# Changing the binding loops of a nanobody against a CBS domain-containing protein

The target was a CBS domain-containing protein: MRVADLMITPPIAVPPHATVRQAARRMDREAVGCVLVAEGDTLHGILTDRDLVVRALAPSATPESPVSEFMSAPAVTVDVADDLEAAYQVFRRTGVRRLPVLDGHRLVGLLAVDDLFLDVLQRLSDLLGPLSFSVLREGSAGPGPAAHRPIPSGARHDTPVEHRR

The starting nanobody, numbered sequentially along its chain, was: QVQLVESGGGVVQPGRSLRLSCAASGFTSNFGGMGWYRQAPGKQRELVAYISYTGRVTRYADSVKGRFTISRDNSKNTMYLQMNSLKPEDTAVYYCAREDDDDPDIYYWGQGTQVTVSS

Backbone model:
């Protein structure tokens, strides 16, 4: 599976001259904690709701200040053709929660660590289901423990980044 | 010139369905969220449903939850409202609205389409 298979497209972006107010409103409208700062398909940086609080609000910048003053640049990125294991290593190495996705130099998407983690959990759950069934059928030389129900697939992650932080 | 064109309104019996469409043109990007608003005679215009640019956020008025579904097709620059189980109190002029590409607090409005639910 490739980065392209899990990335959010189109990426939610604002131009470098957008105001802090406009960026905050975009975050609210899309229920995201992060926007990319880009001009067309050229990535300039990344801006989080934490950046707005810590870098703009706390030092009393006006809401009309341009986001380019507060964004993180350059951003750590991943290529659209990378496999998900490569992206996982970038997340692990850098500690960032979101990676802009490039196709060459062109911004094409955003990969969130939460979406990657859910995919990994789903794949593990699919594998463990057959393994749990196999263990039950084979039994052990002693009394085999009864199979317990699989770990529930209950928690959905389809909205948590947009609505929770 | 930006333009929003609603279609799909009409007269229908209670319990029936209608599908509204709003075609957007003249915008420089597709980054604007879109919504349906309605105004019944003697009442203020109210939000019916909202959908963000990516479609990942939707919001509905309590009076229409479970009956109405908003969707959008960004390849066609078109938003839809599927209205099921229509009631007489749904009678109103329905307006398409779209956020500005850069400032989501600026809205553009269509001319409206009449929906009448009568027994």
């Amino acid at each position: 599976m490739r980065v392209a298979d899990l990335m959010i497209t189109p990426p939610i972006a604002v131009p470098p001259h957008a105001t802090v107010r406009q960026a905050a409103r975009r975050m609210d409208r899309e229920a995201v904690g992060c926007v990319l700062v880009a001009e067309g398909d050229t990535l300039h940086g990344i801006l989080t709701d934490r950046d707005l609080v810590v870098r703009a609000l706390a030092p009393s910048a006006t809401p009309e200040s341009p986001v380019s003053e507060f964004m993180s640049a350059p951003a750590v990125t991943v290529d659209v053709a990378d496999d998900l294991e490569a992206a996982y290593q970038v997340f692990r190495r850098t500690g960032v929660r979101r990676l802009p996705v490039l196709d060459g130099h062109r911004l094409v998407g955003l990969l969130a660590v939460d979406d990657l983690f859910l995919d990994v959990l789903q794949r593990l759950s699919d594998l463990l289901g057959p393994l749990s069934f196999s263990v039950l059928r084979e039994g052990s030389a002693g009394p085999g423990p009864a199979a317990h129900r699989p770990i529930p697939s209950g928690a959905r992650h389809d909205t948590p980044v947009e609505h929770r932080r | 010139q930006v333009q929003l064109v609603e279609s799909g309104g009409g007269v229908v019996q209670p319990g029936r369905s209608l599908r509204l469409s709003c075609a957007a043109s003249g915008f420089t990007s597709n980054f604007g969220g879109m919504g349906w608003y309605r105004q019944a005679p003697g009442k203020q215009r109210e939000l019916v449903a909202y959908i963000s640019y990516t479609g990942r956020v939707t919001r509905y008025a309590d009076s229409v939850k479970g009956r109405f579904t908003i969707s959008r097709d960004n390849s066609k620059n078109t938003m839809y409202l599927q209205m099921n189980s229509l009631k007489p109190e749904d009678t109103a002029v329905y307006y398409c609205a779209r956020e500005d590409d850069d400032d989501p607090d600026i809205y553009y409005w269509g001319q409206g389409t009449q929906v009448t639910v009568s027994s």

Every structure and binding outcome described here was computed, and none was measured.

## Step 1: S52->D

Under S52->D, predicted binding to the target was worse. The change replaced a small hydroxyl side chain in the binder's CDR2 with a negative charge. Neither version could be placed reliably on the target, so contacts could not explain the loss. The starting design remained the parent sequence, on which the next change was made.

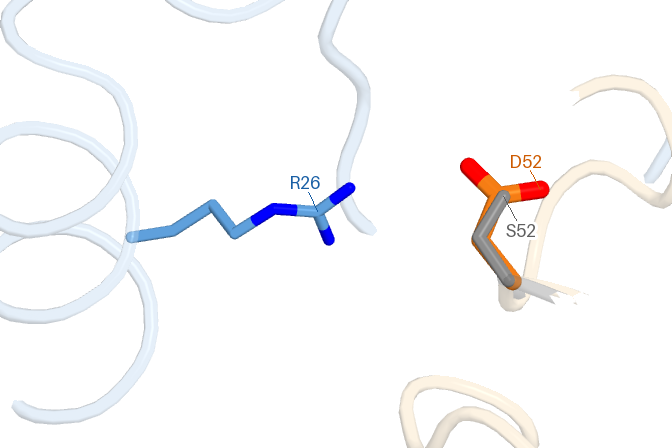
S52->D is shown near target R26, with the old binder laid onto the new pose, the old side chain gray, the new one orange and the target residue blue. Each close-up shows one of several predicted models, with close polar atoms joined by dashes; some don't hold up in repeat predictions, and the text doesn't count them.

## Step 2: R56->N

The R56->N variant brought no gain and no loss in predicted binding. A long, positive CDR2 side chain became a short, neutral amide, but the binding arrangement stayed uncertain. The parent sequence kept R56.

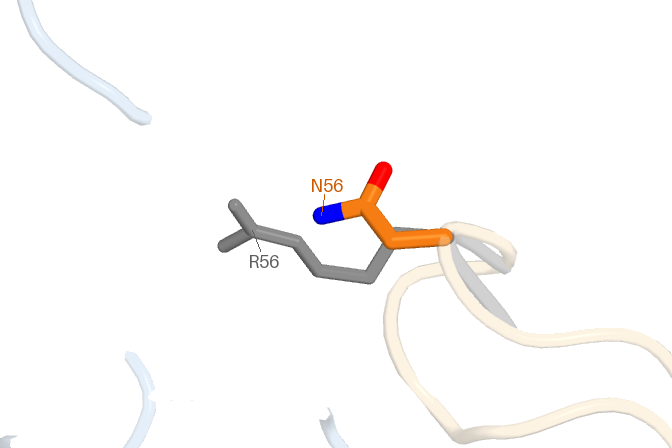
R56->N is shown with the old binder laid onto the new pose and no target residue close enough to draw.

## Step 3: D105->I

The D105->I variant was set against the parent sequence, and its modelled binding was about the same. Exchanging an acid in CDR3 for a branched hydrocarbon did not settle the binder onto a site, and the change was left behind.

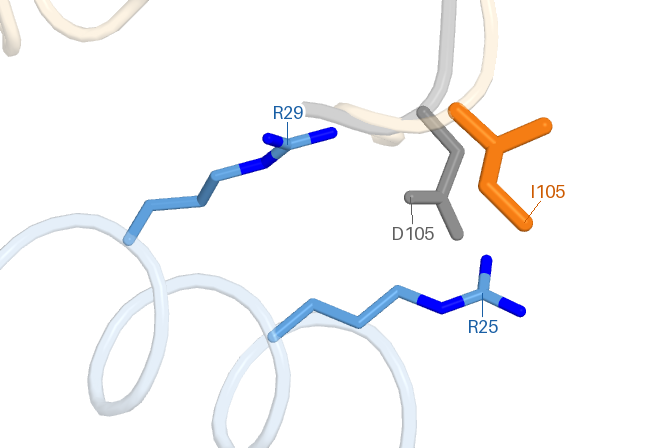
D105->I is shown beside target R25 and R29.

## Step 4: D100->Q

In this step, D100->Q left the binder's predicted grip on the target essentially unchanged. Glutamine removed a different negative charge from CDR3 while keeping the position polar. No dependable interface emerged, and D100 stayed.

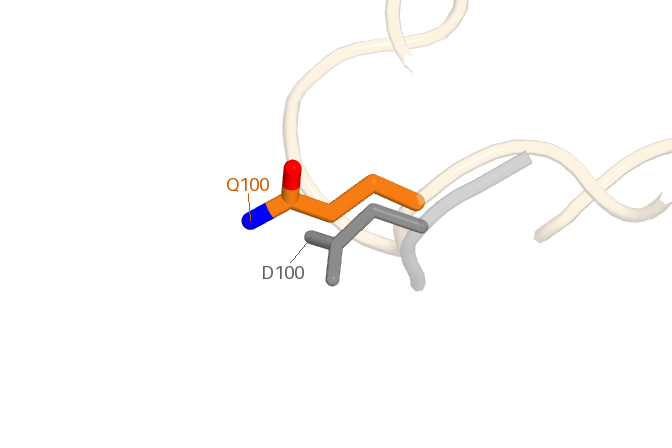
D100->Q is shown with no target residue near enough to draw.

## Step 5: S52->N

Under S52->N, computed binding was worse, and serine was retained. Both an acid and a neutral amide had now fared poorly at this CDR2 position, suggesting that small size mattered, although the models were too uncertain to supply supporting contacts.

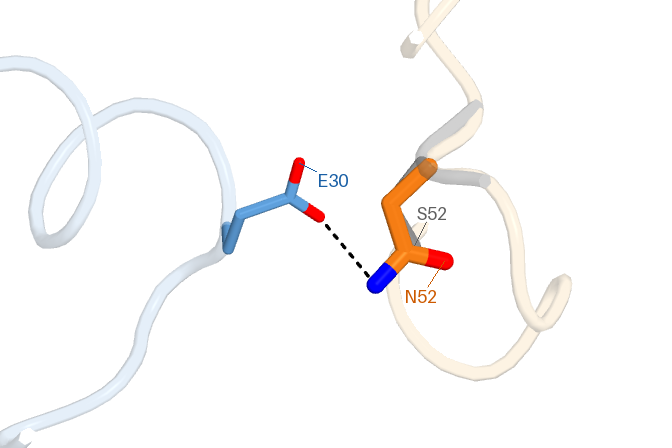
S52->N is shown near target E30, with the old binder laid onto the new pose.

## Step 6: D105->Y

The D105->Y variant was a keeper, predicted to bind better, and became the parent sequence. The previously unsettled binder now had a defined position, in which Y105 of CDR3 lay against the target's helical residues R25 and R29 and hydrogen-bonded to target D28.

Tyrosine offers a flat ring that suits arginine side chains and a hydroxyl that can donate a hydrogen bond to an acid. Isoleucine has neither, which may explain why it had not helped here.

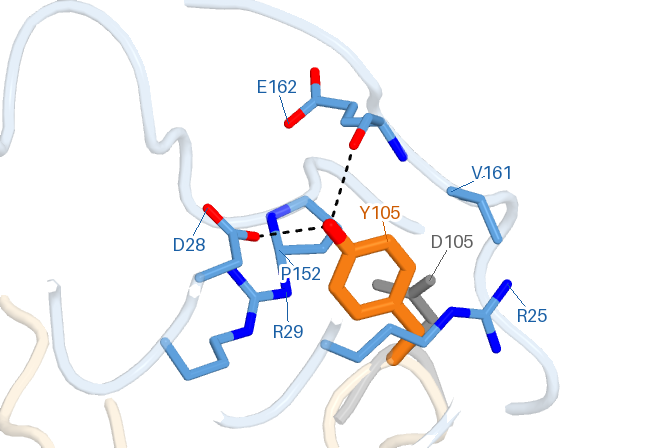
D105->Y is shown with target residues including R25, D28 and R29, with the old binder laid onto the new pose.

## Step 7: S29->R/P104->A

The S29->R/P104->A variant was compared with the parent sequence, and its predicted binding was superior. Both changes were carried forward. Binder position 29, in CDR1, made no consistent target contact before or after. In CDR3, P104 had rested against target R25, R26 and R29, whereas A104 touched only R25 and R29 as the binder shifted.

Removing proline's rigid ring may have let the loop sit more comfortably, but neither change was tested alone, so neither could take the credit.

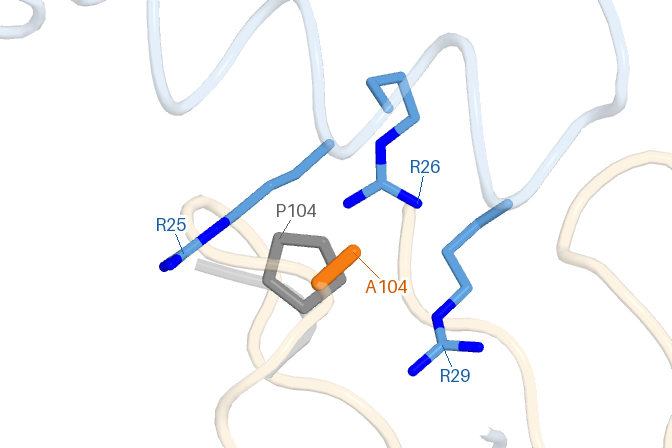
P104->A is shown beside target R25, R26 and R29.

## Step 8: Y105->D

Here, Y105->D loosened the binder's predicted hold on the target and was discarded. The CDR3 tyrosine had covered target R25, D28 and R29 and hydrogen-bonded to D28. Aspartate instead formed salt bridges with those arginines.

The binder moved, bringing its F31 against target A13 but separating its T54 from target E30. Target R25 also lost its salt bridge to binder D103 and its contact with binder A104. The new charge pairs apparently did not repay these losses.

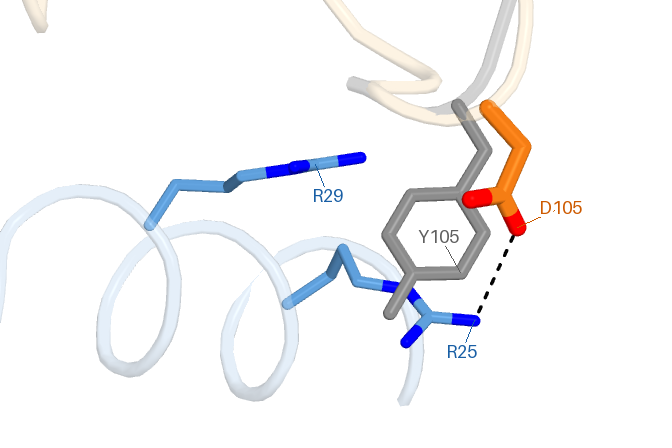
Y105->D is shown beside target R25 and R29, with the old binder laid onto the new pose.

## Step 9: Y105->E

Under Y105->E, predicted binding was far worse, so tyrosine stayed. Glutamate lay along target R25 and formed a salt bridge with it, but gave up tyrosine's contacts with target D28 and R29. The binder shifted again, its F31 meeting target A13 while its T54 and A104 lost their packing against target E30 and R25, respectively. Despite the nearby positive charges, this position seemed to prefer an aromatic ring to either acid.

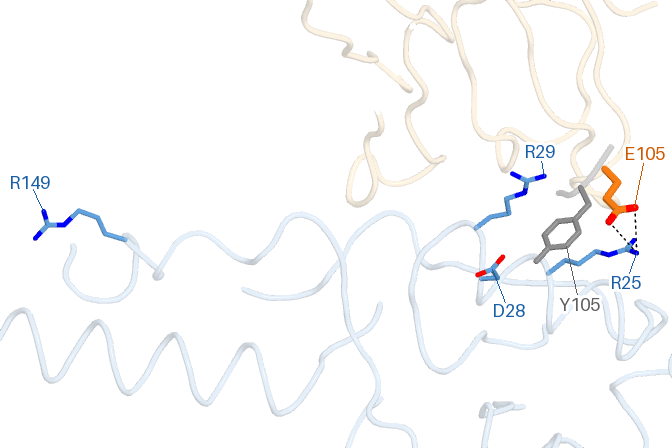
Y105->E is shown with target R25, D28, R29 and R149.

## Step 10: R56->N

The R56->N variant, made on the current parent sequence, was dropped because its modelled binding was far worse. In CDR2, R56 had hydrogen-bonded to the backbone of target E30 and rested against target E30 and V32. With asparagine, probably too short to do the same, the binder had no reliable placement. The same change had been neutral in step 2, perhaps because there was then no settled interface to disrupt.

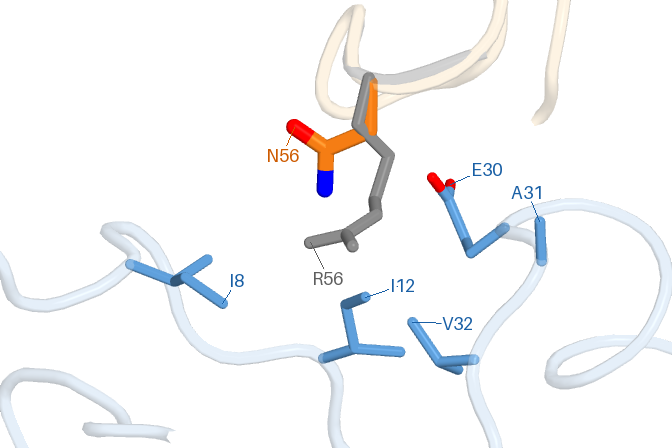
R56->N is shown with target I8, I12, E30, A31 and V32, with the variant laid onto the earlier design's pose.

## Step 11: D102->V

The D102->V variant was set against the parent sequence, and its computed binding proved superior, so valine was adopted. In CDR3, D102 had only grazed target Q22, whereas V102 nestled against both Q22 and the target's loop residue P15. A compact hydrophobic side chain plausibly suited the proline ring better than a charge did.

As the binder adjusted, its F31 met target A13 and its D100 gained a backbone hydrogen bond to target R26, although its T54 lost packing against target E30.

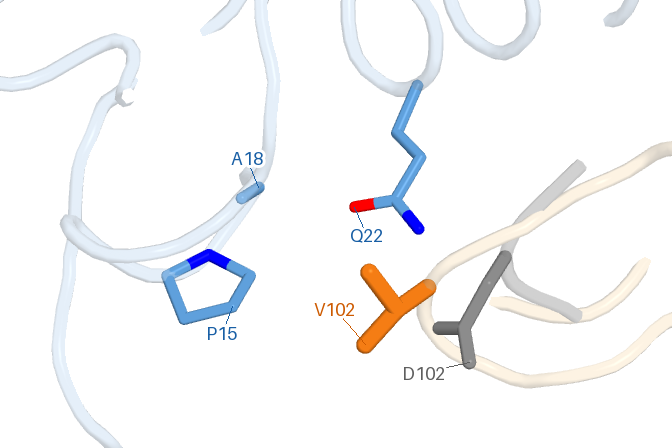
D102->V is shown with target P15, A18 and Q22.

## Step 12: A104->D

In this step, A104->D made the binder's predicted attachment far weaker, and alanine was retained. A104 of CDR3 had sat against target R25 and R29, but the aspartate variant could not be positioned with confidence. This spot had accepted the nonpolar proline and alanine, and may have been too enclosed for a carboxylate, even beside arginines.

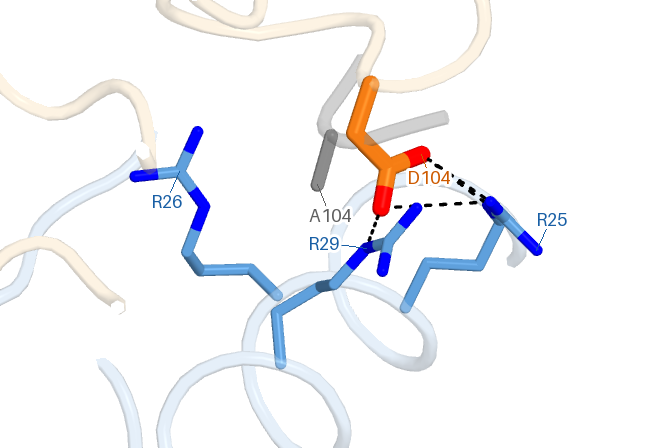
A104->D is shown beside target R25, R26 and R29.

## Step 13: T54->W

Under T54->W, modelled binding was worse, and the change was rejected. T54 of CDR2 had touched target I12 and hydrogen-bonded to target E30 through both backbone and side chain. Tryptophan spread across target I8, T9, P10, P11, I12 and E30 but lacked those hydrogen bonds.

The binder shifted, and although its A104 reached target R26, its R56 left target V32 and its Y107 lost a hydrogen bond to target R29. The larger footprint apparently did not compensate for the specific interactions it displaced.

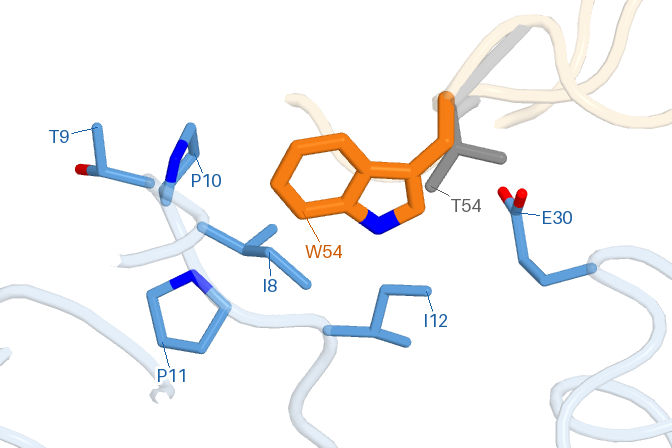
T54->W is shown with target I8 through I12 and E30, with the old binder laid onto the new pose.

## Step 14: F31->G

The F31->G variant was kept as the new parent sequence, since it was predicted to bind better. Glycine gave up the CDR1 phenylalanine's contact with target A13 but preserved the backbone hydrogen bond to target R26. The binder resettled, with its T54 and R56 packed against target E30 and R56 again hydrogen-bonded to that residue's backbone. The bulky ring may have been holding CDR2 away from a better fit.

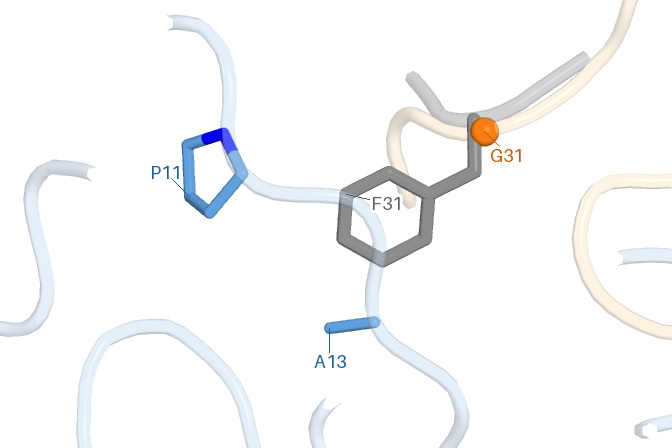
F31->G is shown beside target P11 and A13.

## Step 15: V102->K/Y107->W

The V102->K/Y107->W variant was weighed against the parent sequence, and its predicted binding was far inferior. Neither CDR3 change was kept. V102 had contacted target P15 and Q22, and Y107 had hydrogen-bonded to target R29, but the variant yielded no trustworthy arrangement. Lysine brought a positive charge toward an arginine-rich helix, and tryptophan removed tyrosine's hydroxyl. Either or both could have caused the loss.

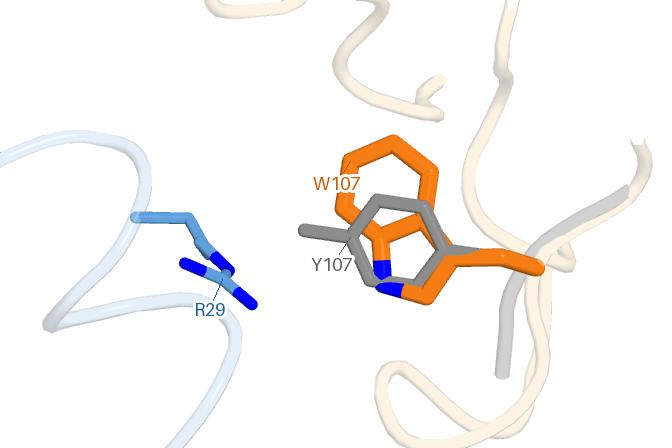
Y107->W is shown near target R29, with the variant laid onto the earlier design's pose.

## Step 16: R56->K/D100->Q

Together, R56->K/D100->Q weakened the binder's expected hold on the target and were set aside. In CDR2, lysine merely brushed target I8, losing arginine's contacts with target E30 and V32. In CDR3, Q100 preserved D100's backbone hydrogen bond to target R26.

After the accompanying shift, binder A104 touched target R26 and binder Y105 hydrogen-bonded to target D28. However, binder T54 lost packing against target E30, binder Y107 lost its bond to target R29, and binder E99 approached the like-charged target E30. Losing arginine was a plausible cause, though the pairing left this unproven.

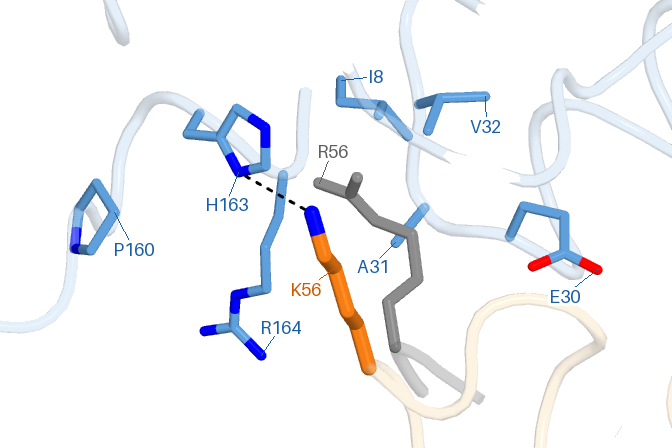
R56->K is shown with target residues including I8, E30, A31 and V32.

## Step 17: R56->I

Under R56->I, predicted binding was far worse, and arginine stayed. Isoleucine made no lasting contact in place of those with target E30 and V32, and its CDR2 neighbours T54 and V57 lost their packing against target E30 as the binder moved. Taken with asparagine and lysine, this suggested that the position needed both arginine's reach and its hydrogen-bonding guanidinium group.

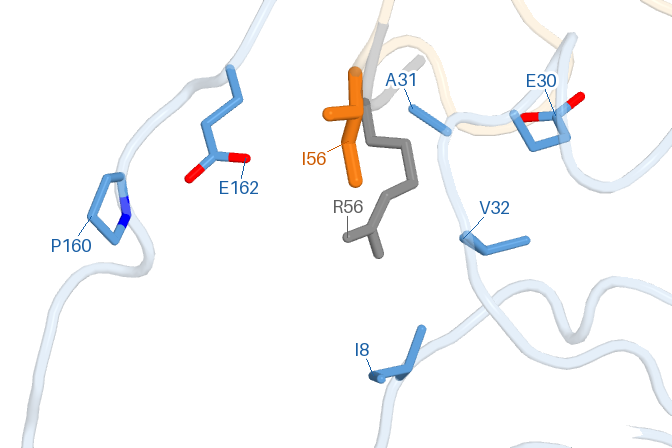
R56->I is shown with target residues including I8, E30, A31 and V32.

## Step 18: V102->D

The V102->D variant was dropped, with far worse computed binding. Valine's contacts with target P15 and Q22 disappeared, and the binder adopted a different arrangement, in which D102 of CDR3 lay against target R25 and made a backbone hydrogen bond to target R29. This reversal supported the inference from step 11 that the position favored a nonpolar side chain.

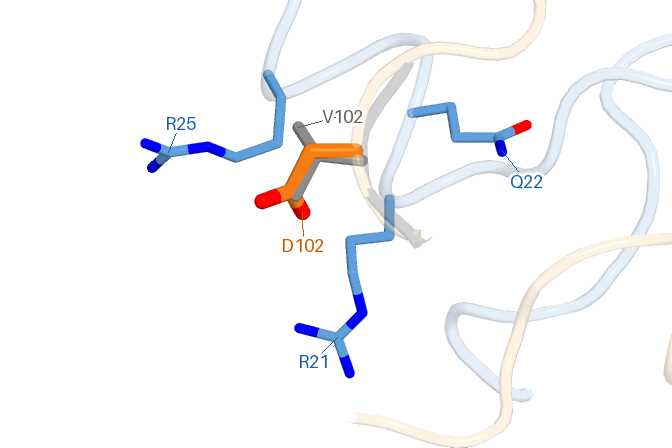
V102->D is shown with target R21, Q22 and R25, with the old binder laid onto the new pose.

## S29->R/F31->G/D102->V/P104->A/D105->Y

The best design overall was the parent sequence established in step 14: QVQLVESGGGVVQPGRSLRLSCAASGFTRNGGGMGWYRQAPGKQRELVAYISYTGRVTRYADSVKGRFTISRDNSKNTMYLQMNSLKPEDTAVYYCAREDDVDAYIYYWGQGTQVTVSS

It was predicted to bind far better than the starting nanobody, with moderate confidence in the modelled interface. Binder R29, initially without a steady partner, now touched target P15 and hydrogen-bonded to the backbone of target A38, although its contribution was never isolated.

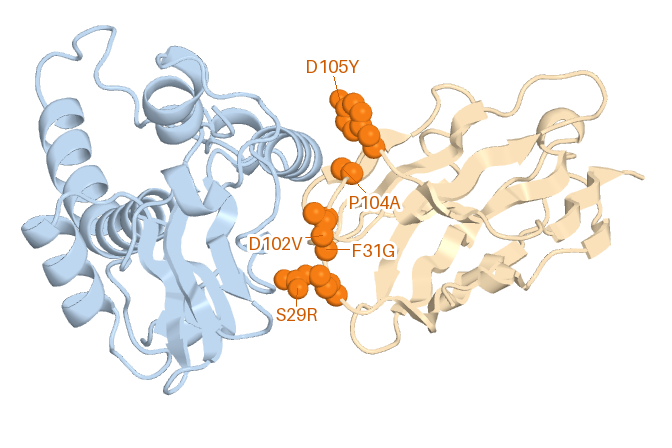
The final complex is shown with the target pale blue, the binder pale orange and the side chains that differ from the start as orange spheres.

## What the target wanted from a binder

The predictions favored a binder whose CDR3 covered the target helix bearing Q22, R25, R26 and R29. The preferred binder side chains were a compact hydrophobic valine at 102, a small nonpolar alanine at 104 and an aromatic tyrosine at 105. Salt bridges came from binder E99, paired with target R26 and R29, and binder D103, paired with target R25, though neither acid was varied. Binder Y107 hydrogen-bonded to target R29, while binder G31, D100 and D101 held target R26 through backbone hydrogen bonds.

Around target E30, the predictions favored small hydroxyl side chains at binder positions 52 and 54 and arginine at 56, all hydrogen-bonded to that glutamate and supported by binder Y53 and V57. They disfavored replacing binder R56, enlarging binder S52, or placing bulky rings at binder positions 31 and 54. They also disfavored acids at binder positions 102, 104 and 105, where close packing appeared to matter more than matching the target's positive charge.